The target is a putative Se/S carrier protein-like domain-containing protein from Bacillota.

Target sequence: MLYYIFFKDTKNGQELYQLMKQNGIKCTIAPTPKTEDHCCGISILFYNIEDKALIEKLILENGIEILKFYEKEKDINPNRMRFC

Starting minibinder sequence: GEEEFEDAEDLADYIKAVIMLQAFVAEFYENKGAKNKEKREEIEKKMKKIEEKEAKLKEKIDKVDIEENMDEFAREAKELKDEIEEVFDLILES

In silico complex, binder last:
């Protein structure tokens, strides 16, 4: 599963990304899926569902505005499954 | 695992996102700055290198068909993204 965070605007995205990195959360910036085309064209991607509770806490404590969390299944490929 | 692109449209979208990420990081740096001269010089040197690579990538897109050269474009785009994220982390540390 891939976990996306659609942030409301650039400022909210920058603040959230900074907080997630400062808290040791494995994350990256990724293109927003076309079917969910919302602000900015980029989103935060994180990999461990266990991190979601901490992310929600950071959002609440720091007044960060996001649009939503979005979950997407990873592309299934026999060769890639062997590595994952 | 390394991401693979299903088609040229997906790769083109990824490249657009990398370009947007560069602008995102540059704006963040303009607002935050660096804590000392040594960090500032390191960050700005890396950002200039990224900007040069981005300009070359944009120029290449105008000259070379992504669909026929997907491996080359994917490698360059992923390398550029990694460099941008590295400098972003450096800015966050300073």
């Amino acid at each position: 599963m891939l976990y996306y965070i659609f942030f409301k605007d650039t400022k909210n995205g920058q603040e959230l990304y900074q907080l997630m990195k400062q808290n040791g959360i494995k994350c990256t910036i990724a293109p927003t899926p076309k079917t969910e085309d919302h602000c900015c064209g980029i989103s935060i991607l994180f990999y461990n569902i266990e991190d979601k509770a901490l992310i929600e806490k950071l959002i609440l404590e720091n007044g960060i505005e996001i649009l939503k969390f979005y979950e997407k299944e990873k592309d299934i490929n026999p060769n890639r499954m062997r590595f994952c | 695992g390394e991401e693979e692109f299903e088609d040229a449209e997906d790769l083109a979208d990824y490249i657009k996102a990398v370009i947007m990420l560069q602008a995102f990081v540059a704006e963040f740096y303009e607002n935050k700055g660096a804590k000392n001269k040594e960090k500032r010089e390191e960050i700005e040197k890396k950002m200039k290198k990224i900007e040069e690579k981005e300009a070359k990538l944009k120029e290449k897109i105008d000259k070379v068909d992504i669909e026929e050269n997907m491996d080359e474009f994917a490698r360059e785009a992923k390398e550029l993204k990694d460099e941008i994220e590295e400098v972003f982390d450096l800015i966050l540390e300073s």

None of these binders has been made or tested; every structure and every effect on binding is a prediction.

Round 1 makes the swap Glu4His in a binder loop, where the glutamate has no steady hold on the target. Does it weaken or strengthen the predicted grip?

Result: Neither, the modelled grip is essentially unchanged. The histidine only grazes the target's Arg80 and Met81, probably too lightly to matter. The starting design remains the parent, the design on which each round builds.

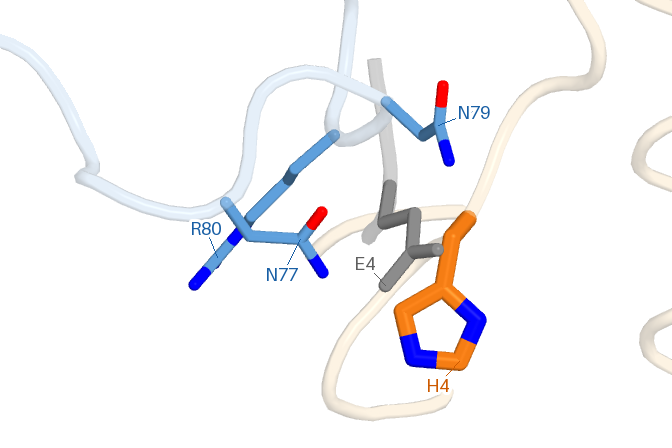
Glu4His near the target's Asn77, Asn79 and Arg80, with the old side chain gray, the new one orange and target residues blue. The close-ups each come from a single predicted structure, whose polar contacts are dashed; some don't hold up in repeat predictions, and the text doesn't count them.

In the binder's first helix, Tyr14 brushes the target's Pro31. Is Tyr14Phe harmful or helpful?

Result: Neither, by the prediction. Phenylalanine brushes the same proline, suggesting that the hydroxyl adds little. The parent stays.

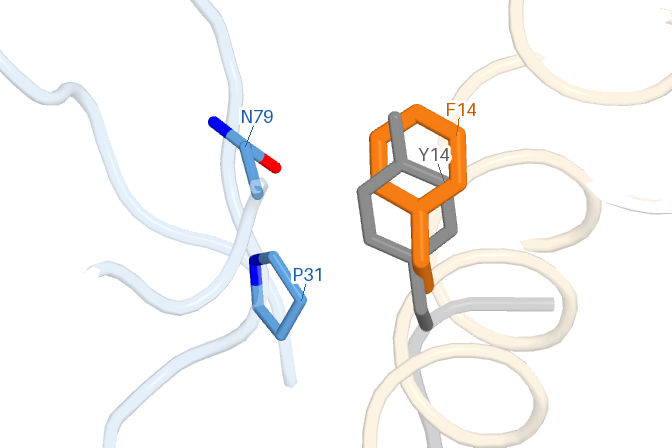
Tyr14Phe with the target's Pro31 and Asn79.

Further along that helix, Met20 rests against the target's Gly41 and Ile42. Is Met20Ala enhancing, neutral or detrimental for computed affinity?

Result: Neutral. Alanine scarcely reaches the target's Cys40 and Ile42, so the methionine's packing seems dispensable. The swap is not kept.

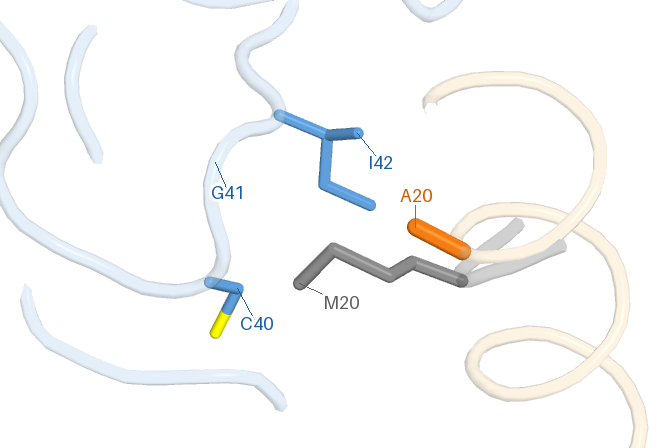
Met20Ala with the target's Cys40, Gly41 and Ile42.

How does Met20Glu, which brings a charge to that same patch, look for binding?

Result: Unremarkable, with predicted binding unchanged. Glutamate still lies against the target's Gly41 and Ile42 and hydrogen-bonds to the Gly41 backbone, which may offset the cost of its charge. The parent keeps Met20.

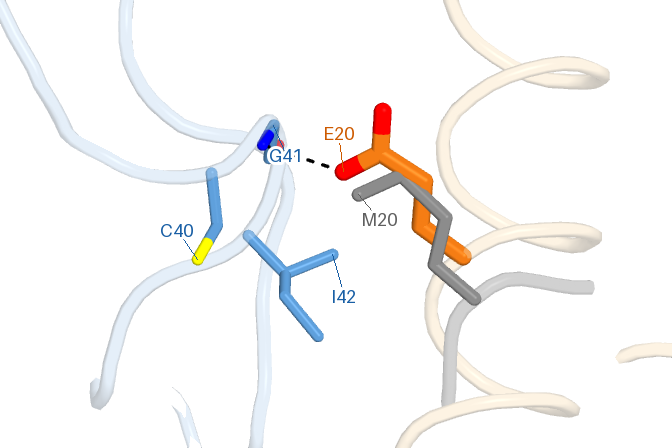
Met20Glu with the target's Cys40, Gly41 and Ile42.

Asn31, also in the binder's first helix, makes no lasting target contact. Does Asn31Arg loosen or tighten the grip?

Result: It tightens the predicted grip. Arginine hydrogen-bonds to the target's Gln14, and its length probably bridges a gap that asparagine cannot. This design becomes the parent.

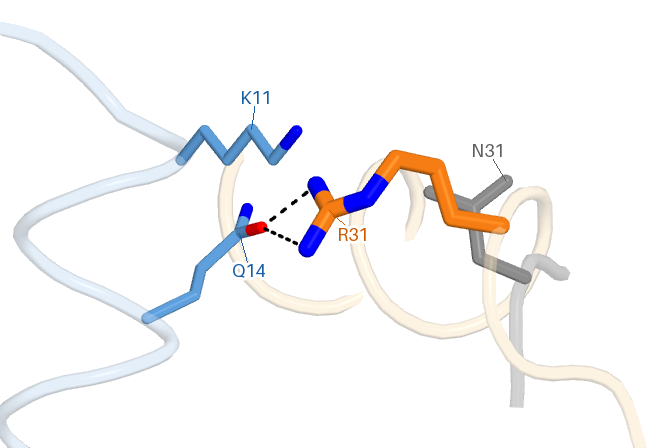
Asn31Arg with the target's Lys11 and Gln14.

The binder's loop residue Glu6 leans on the target's Arg80 and sits close to its Asp75. Is Glu6Ala harmful or helpful?

Result: Helpful, the prediction suggests. Alanine has no steady target contact, so the likely benefit is relief from repulsion between two negative charges. Elsewhere, the binder's Phe24 and Phe28 gain packing against the target's Ile29 and Gln18, respectively. Ala6 is carried forward.

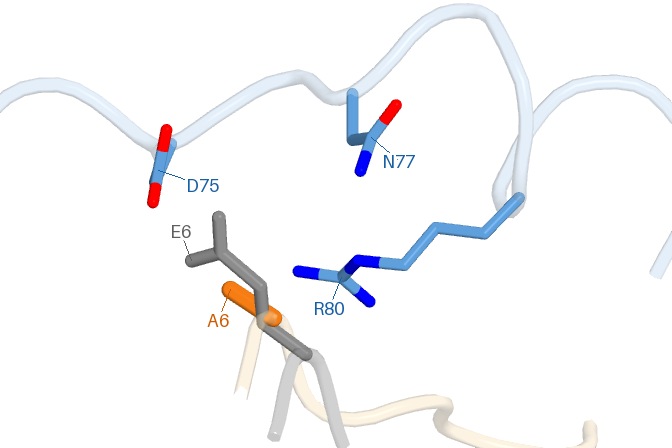
Glu6Ala with the target's Asp75, Asn77 and Arg80.

Round 7 pairs Ala6Lys with Lys81His. The binder's Ala6 is free of the target, while Lys81, in its third helix, hydrogen-bonds to the target's Thr28 and Ile29 backbone. Is the pair enhancing, neutral or detrimental?

Result: Strongly detrimental to computed affinity. Lys6 finds no partner, and His81 keeps the backbone bond but loses the one to Thr28. The shorter, less flexible histidine may be responsible, but neither swap is tried alone. Both are dropped.

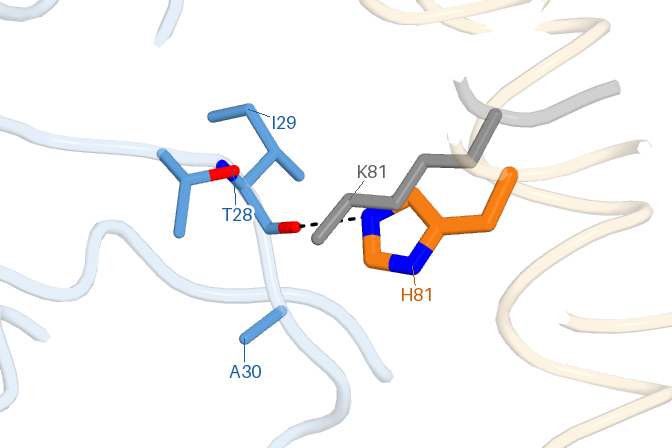
Lys81His with the target's Thr28, Ile29 and Ala30.

In the current parent, Glu4 just skims the target's Arg80 and Met81. How does Glu4Tyr look?

Result: Unremarkable, with modelled binding about the same. Tyrosine lies against the target's Arg82 and hydrogen-bonds to it, and the binder picks up contacts with the target's Phe83, while the binder's Glu85 loses a bond to the target's Tyr17. Contacts with this tail of the target seem to be worth little, and Glu4 stays.

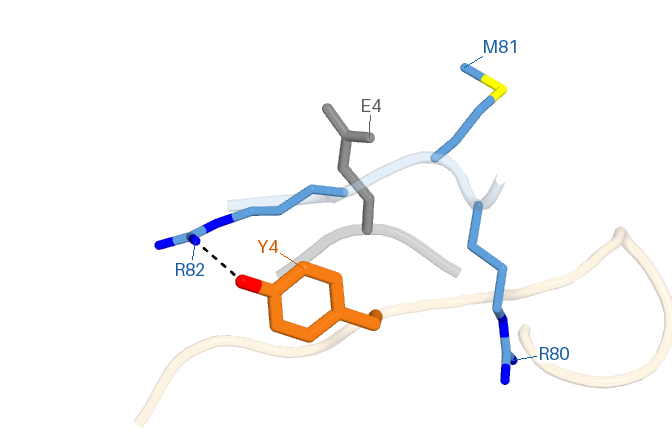
Glu4Tyr with the target's Arg80, Met81 and Arg82.

Glu27, in the binder's first helix, hydrogen-bonds to the target's Thr10. Does Glu27Tyr weaken or strengthen the grip?

Result: It greatly weakens the predicted grip. The ring settles against the target's Gln14 without the Thr10 bond, and the salt bridge from the binder's Asp13 to the target's Lys34 disappears. A bulky ring at this polar spot may unsettle the whole helix. The parent stands.

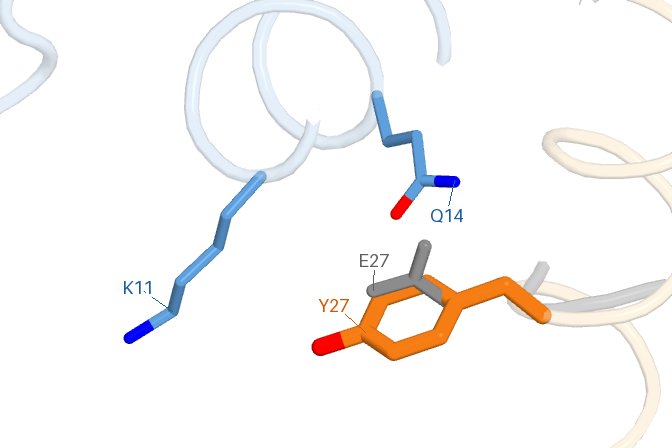
Glu27Tyr with the target's Lys11 and Gln14, the old binder laid onto the new pose.

Round 10 combines Glu2Gln and Phe88Leu. The binder's Glu2 is a loop residue with no steady contact, while Phe88, in the third helix, sits against the target's Tyr17, Gln18 and Lys21. Is the combination harmful or helpful?

Result: Very harmful, by the prediction. Gln2 stays unengaged, Leu88 reaches only Tyr17, and the binder's Asp89 loses its salt bridge to the target's Lys21. Losing the broad aromatic face is the likelier cause, though the swaps are not separated. Neither is kept.

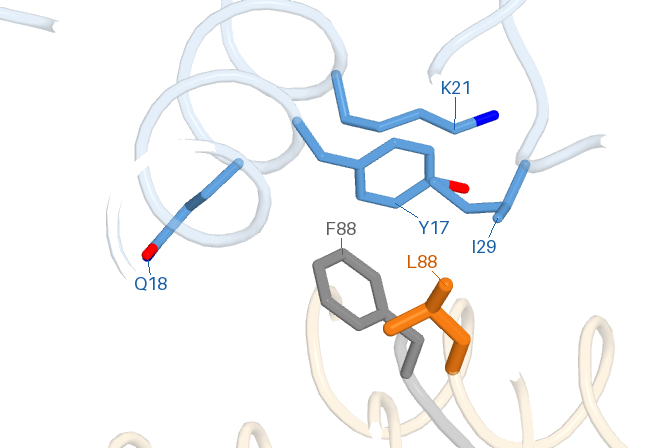
Phe88Leu with the target's Tyr17, Gln18, Lys21 and Ile29.

Round 11 makes Met20Leu and Leu92Ile together. Met20 lies on the target's Gly41 and Ile42, and Leu92, in the binder's third helix, on the target's Gln18 and Lys21. Is the effect enhancing, neutral or detrimental?

Result: Strongly enhancing for computed affinity. Leu20 keeps the methionine's contacts, while Ile92 extends its packing to the target's Tyr17 and Gln22. The binder's Arg31 and Lys32 also form salt bridges with the target's Glu15, and its Glu27 bonds to the target's Gln14. The binder may sit better along this target helix, although this round cannot divide the credit. Both swaps enter the parent.

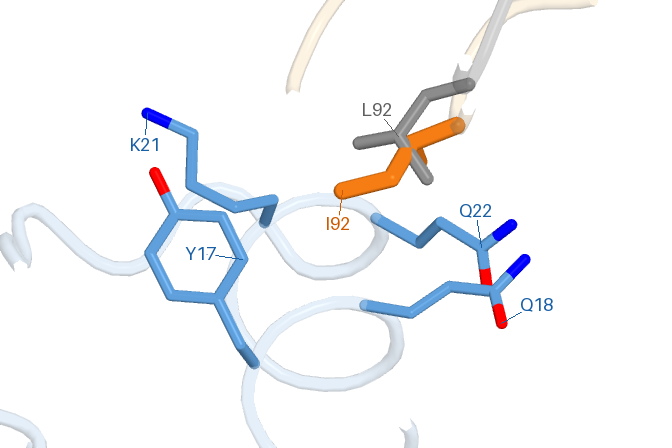
Leu92Ile with the target's Tyr17, Gln18, Lys21 and Gln22.

The binder's Glu27 now hydrogen-bonds to both Thr10 and Gln14 of the target. How does Glu27Leu look?

Result: Poor; predicted binding deteriorates. Leucine cannot form either bond and makes only glancing contact. Together with the tyrosine result, this suggests that the site prefers a slim polar side chain. Glu27 stays.

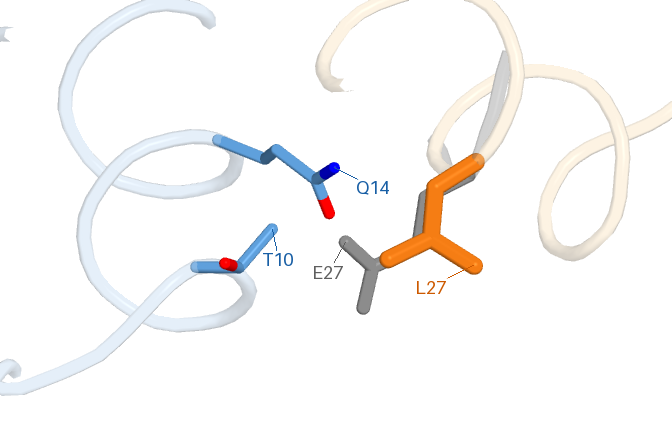
Glu27Leu with the target's Thr10 and Gln14.

Round 13 makes Tyr14Lys and Phe24Lys in the binder's first helix. Tyr14 rests on the target's Pro31. Phe24 nestles among the target's Phe7, Thr10, Gly13, Gln14 and Ile42, with its backbone hydrogen-bonded to Gln14. Does the pair weaken or strengthen the grip?

Result: It sharply weakens the modelled grip. Lys14 has no steady contact, and Lys24 retains only Ile42. The binder shifts, and its Glu9 and Asp13 lose their salt bridges to the target's Lys34. A charge in a largely nonpolar pocket is a plausible cause, but either swap could contribute. Both are discarded.

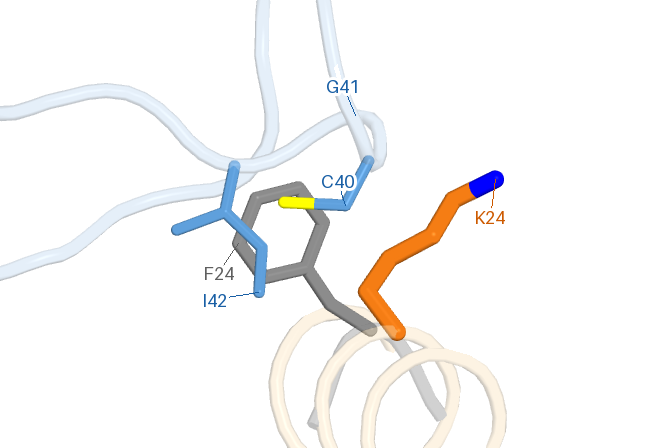
Phe24Lys with the target's Cys40, Gly41 and Ile42, the old binder laid onto the new pose.

Is Phe24His, which puts a smaller, polar ring in that pocket, harmful or helpful?

Result: Very harmful, according to the prediction. Histidine keeps the backbone bond but packs only against the target's Thr10 and Ile42, and the binder's Arg31 loses its salt bridge to the target's Glu15. The ring probably fills the pocket too poorly. The parent is unchanged.

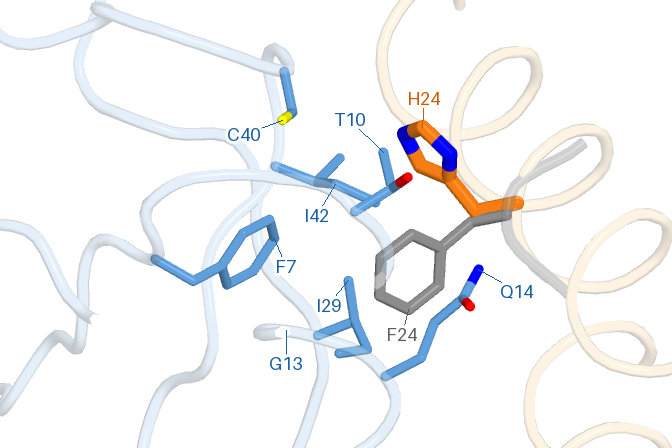
Phe24His with the target's Phe7, Thr10, Gly13, Gln14, Ile29, Cys40 and Ile42.

The binder's Ile92 touches the target's Tyr17, Gln18, Lys21 and Gln22. Is Ile92Leu, with Leu20 left in place, enhancing, neutral or detrimental?

Result: Detrimental to computed affinity. Leucine retains only Gln18, and the salt bridge from the binder's Lys32 to the target's Glu15 is lost. Isoleucine therefore appears to supply at least part of the gain in round 11, perhaps because branching nearer the backbone fits this surface better. Ile92 stays.

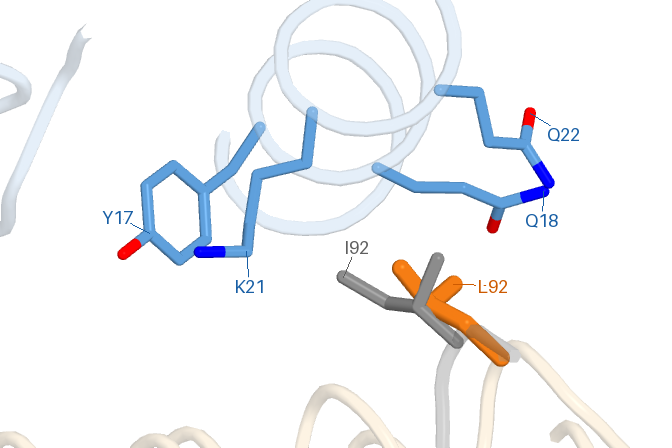
Ile92Leu with the target's Tyr17, Gln18, Lys21 and Gln22.

Round 16 joins Leu21Ala with Phe24Tyr. The binder's Leu21 lies against the target's Ile29, one helical turn from Phe24 in its pocket. How does this pair look?

Result: Very poor; predicted binding falls steeply. Ala21 hardly reaches the target's Ile29 and Ile42. Tyr24 hydrogen-bonds to the target's Cys40 backbone but no longer packs against its Phe7, Gly13 or Gln14. Lost packing at either position could explain the fall, and neither swap is kept.

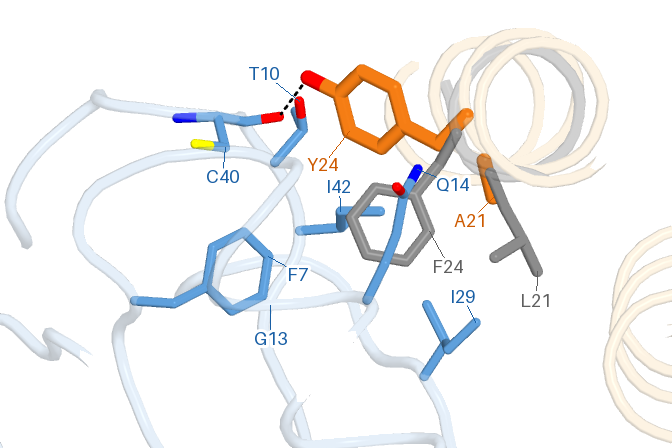
Phe24Tyr and Leu21Ala with the target's Phe7, Thr10, Gly13, Gln14, Ile29, Cys40 and Ile42.

Does Phe24Asn, which replaces the pocket's ring with a small amide, weaken or strengthen the grip?

Result: It greatly weakens the predicted grip. Asparagine adds a hydrogen bond to the target's Gln14 but loses touch with its Phe7, Gly13 and Ile42. The bond evidently cannot replace the nonpolar packing. The parent keeps Phe24.

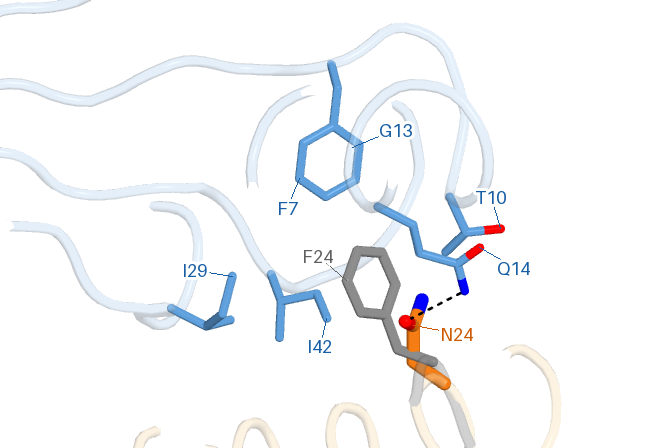
Phe24Asn with the target's Phe7, Thr10, Gly13, Gln14, Ile29 and Ile42.

Is Phe24Tyr on its own, adding just a hydroxyl to the ring in that pocket, harmful or helpful?

Result: Very harmful, by the prediction. Tyrosine gains a hydrogen bond to the target's Gln14 backbone but loses contact with its Phe7 and Gly13, and the binder's Arg31 parts from the target's Lys11 and Glu15. The pocket seems not to accommodate even a hydroxyl. This swap could by itself account for round 16, leaving the effect of Leu21Ala unknown. The parent stands.

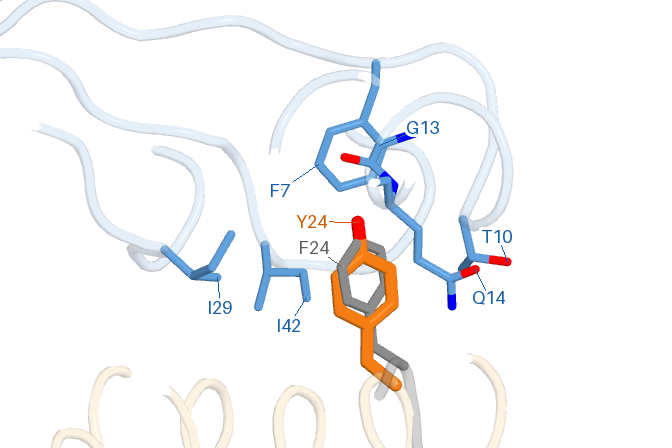
Phe24Tyr with the target's Phe7, Thr10, Gly13, Gln14, Ile29 and Ile42.

The best design is the one from round 11. It carries Glu6Ala, Met20Leu, Asn31Arg and Leu92Ile, and is predicted to bind far better than the start, with a confidently modelled interface.

Final sequence: GEEEFADAEDLADYIKAVILLQAFVAEFYERKGAKNKEKREEIEKKMKKIEEKEAKLKEKIDKVDIEENMDEFAREAKELKDEIEEVFDLIIES

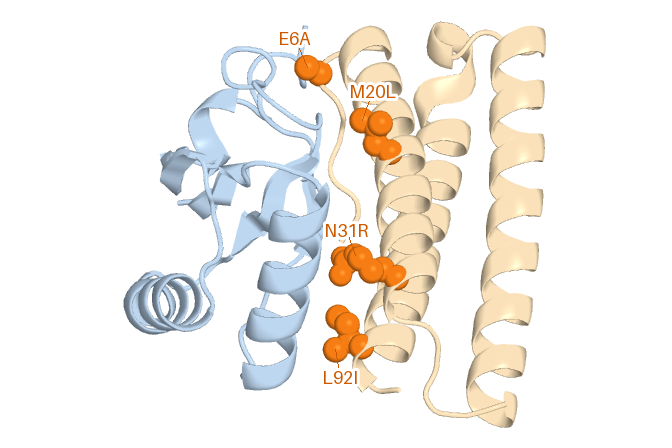
The whole final complex, with the target pale blue, the binder pale orange and side chains that differ from the start as orange spheres.

Above all, the predictions favor phenylalanine at binder position 24, filling the pocket formed by the target's Phe7, Thr10, Gly13, Gln14 and Ile42. Beside it, they favor polar partners for the target's helix: glutamate at 27 for Thr10 and Gln14, and arginine at 31 for Gln14 and Glu15. At 92, isoleucine is preferred to leucine against the target's Tyr17, Gln18, Lys21 and Gln22.

The binder's Phe88 and Lys81 look worth keeping, though each was changed only in a pair. Its Glu9 and Asp13 form salt bridges with the target's Lys34 but were never varied. Binder position 20 is tolerant, with leucine in the best design, and the single swaps at 4 and 14 make little predicted difference.

The predictions argue against a negative charge at binder position 6 near the target's Asp75, tyrosine or leucine at 27, and any polar replacement for Phe24, even one that adds a hydrogen bond.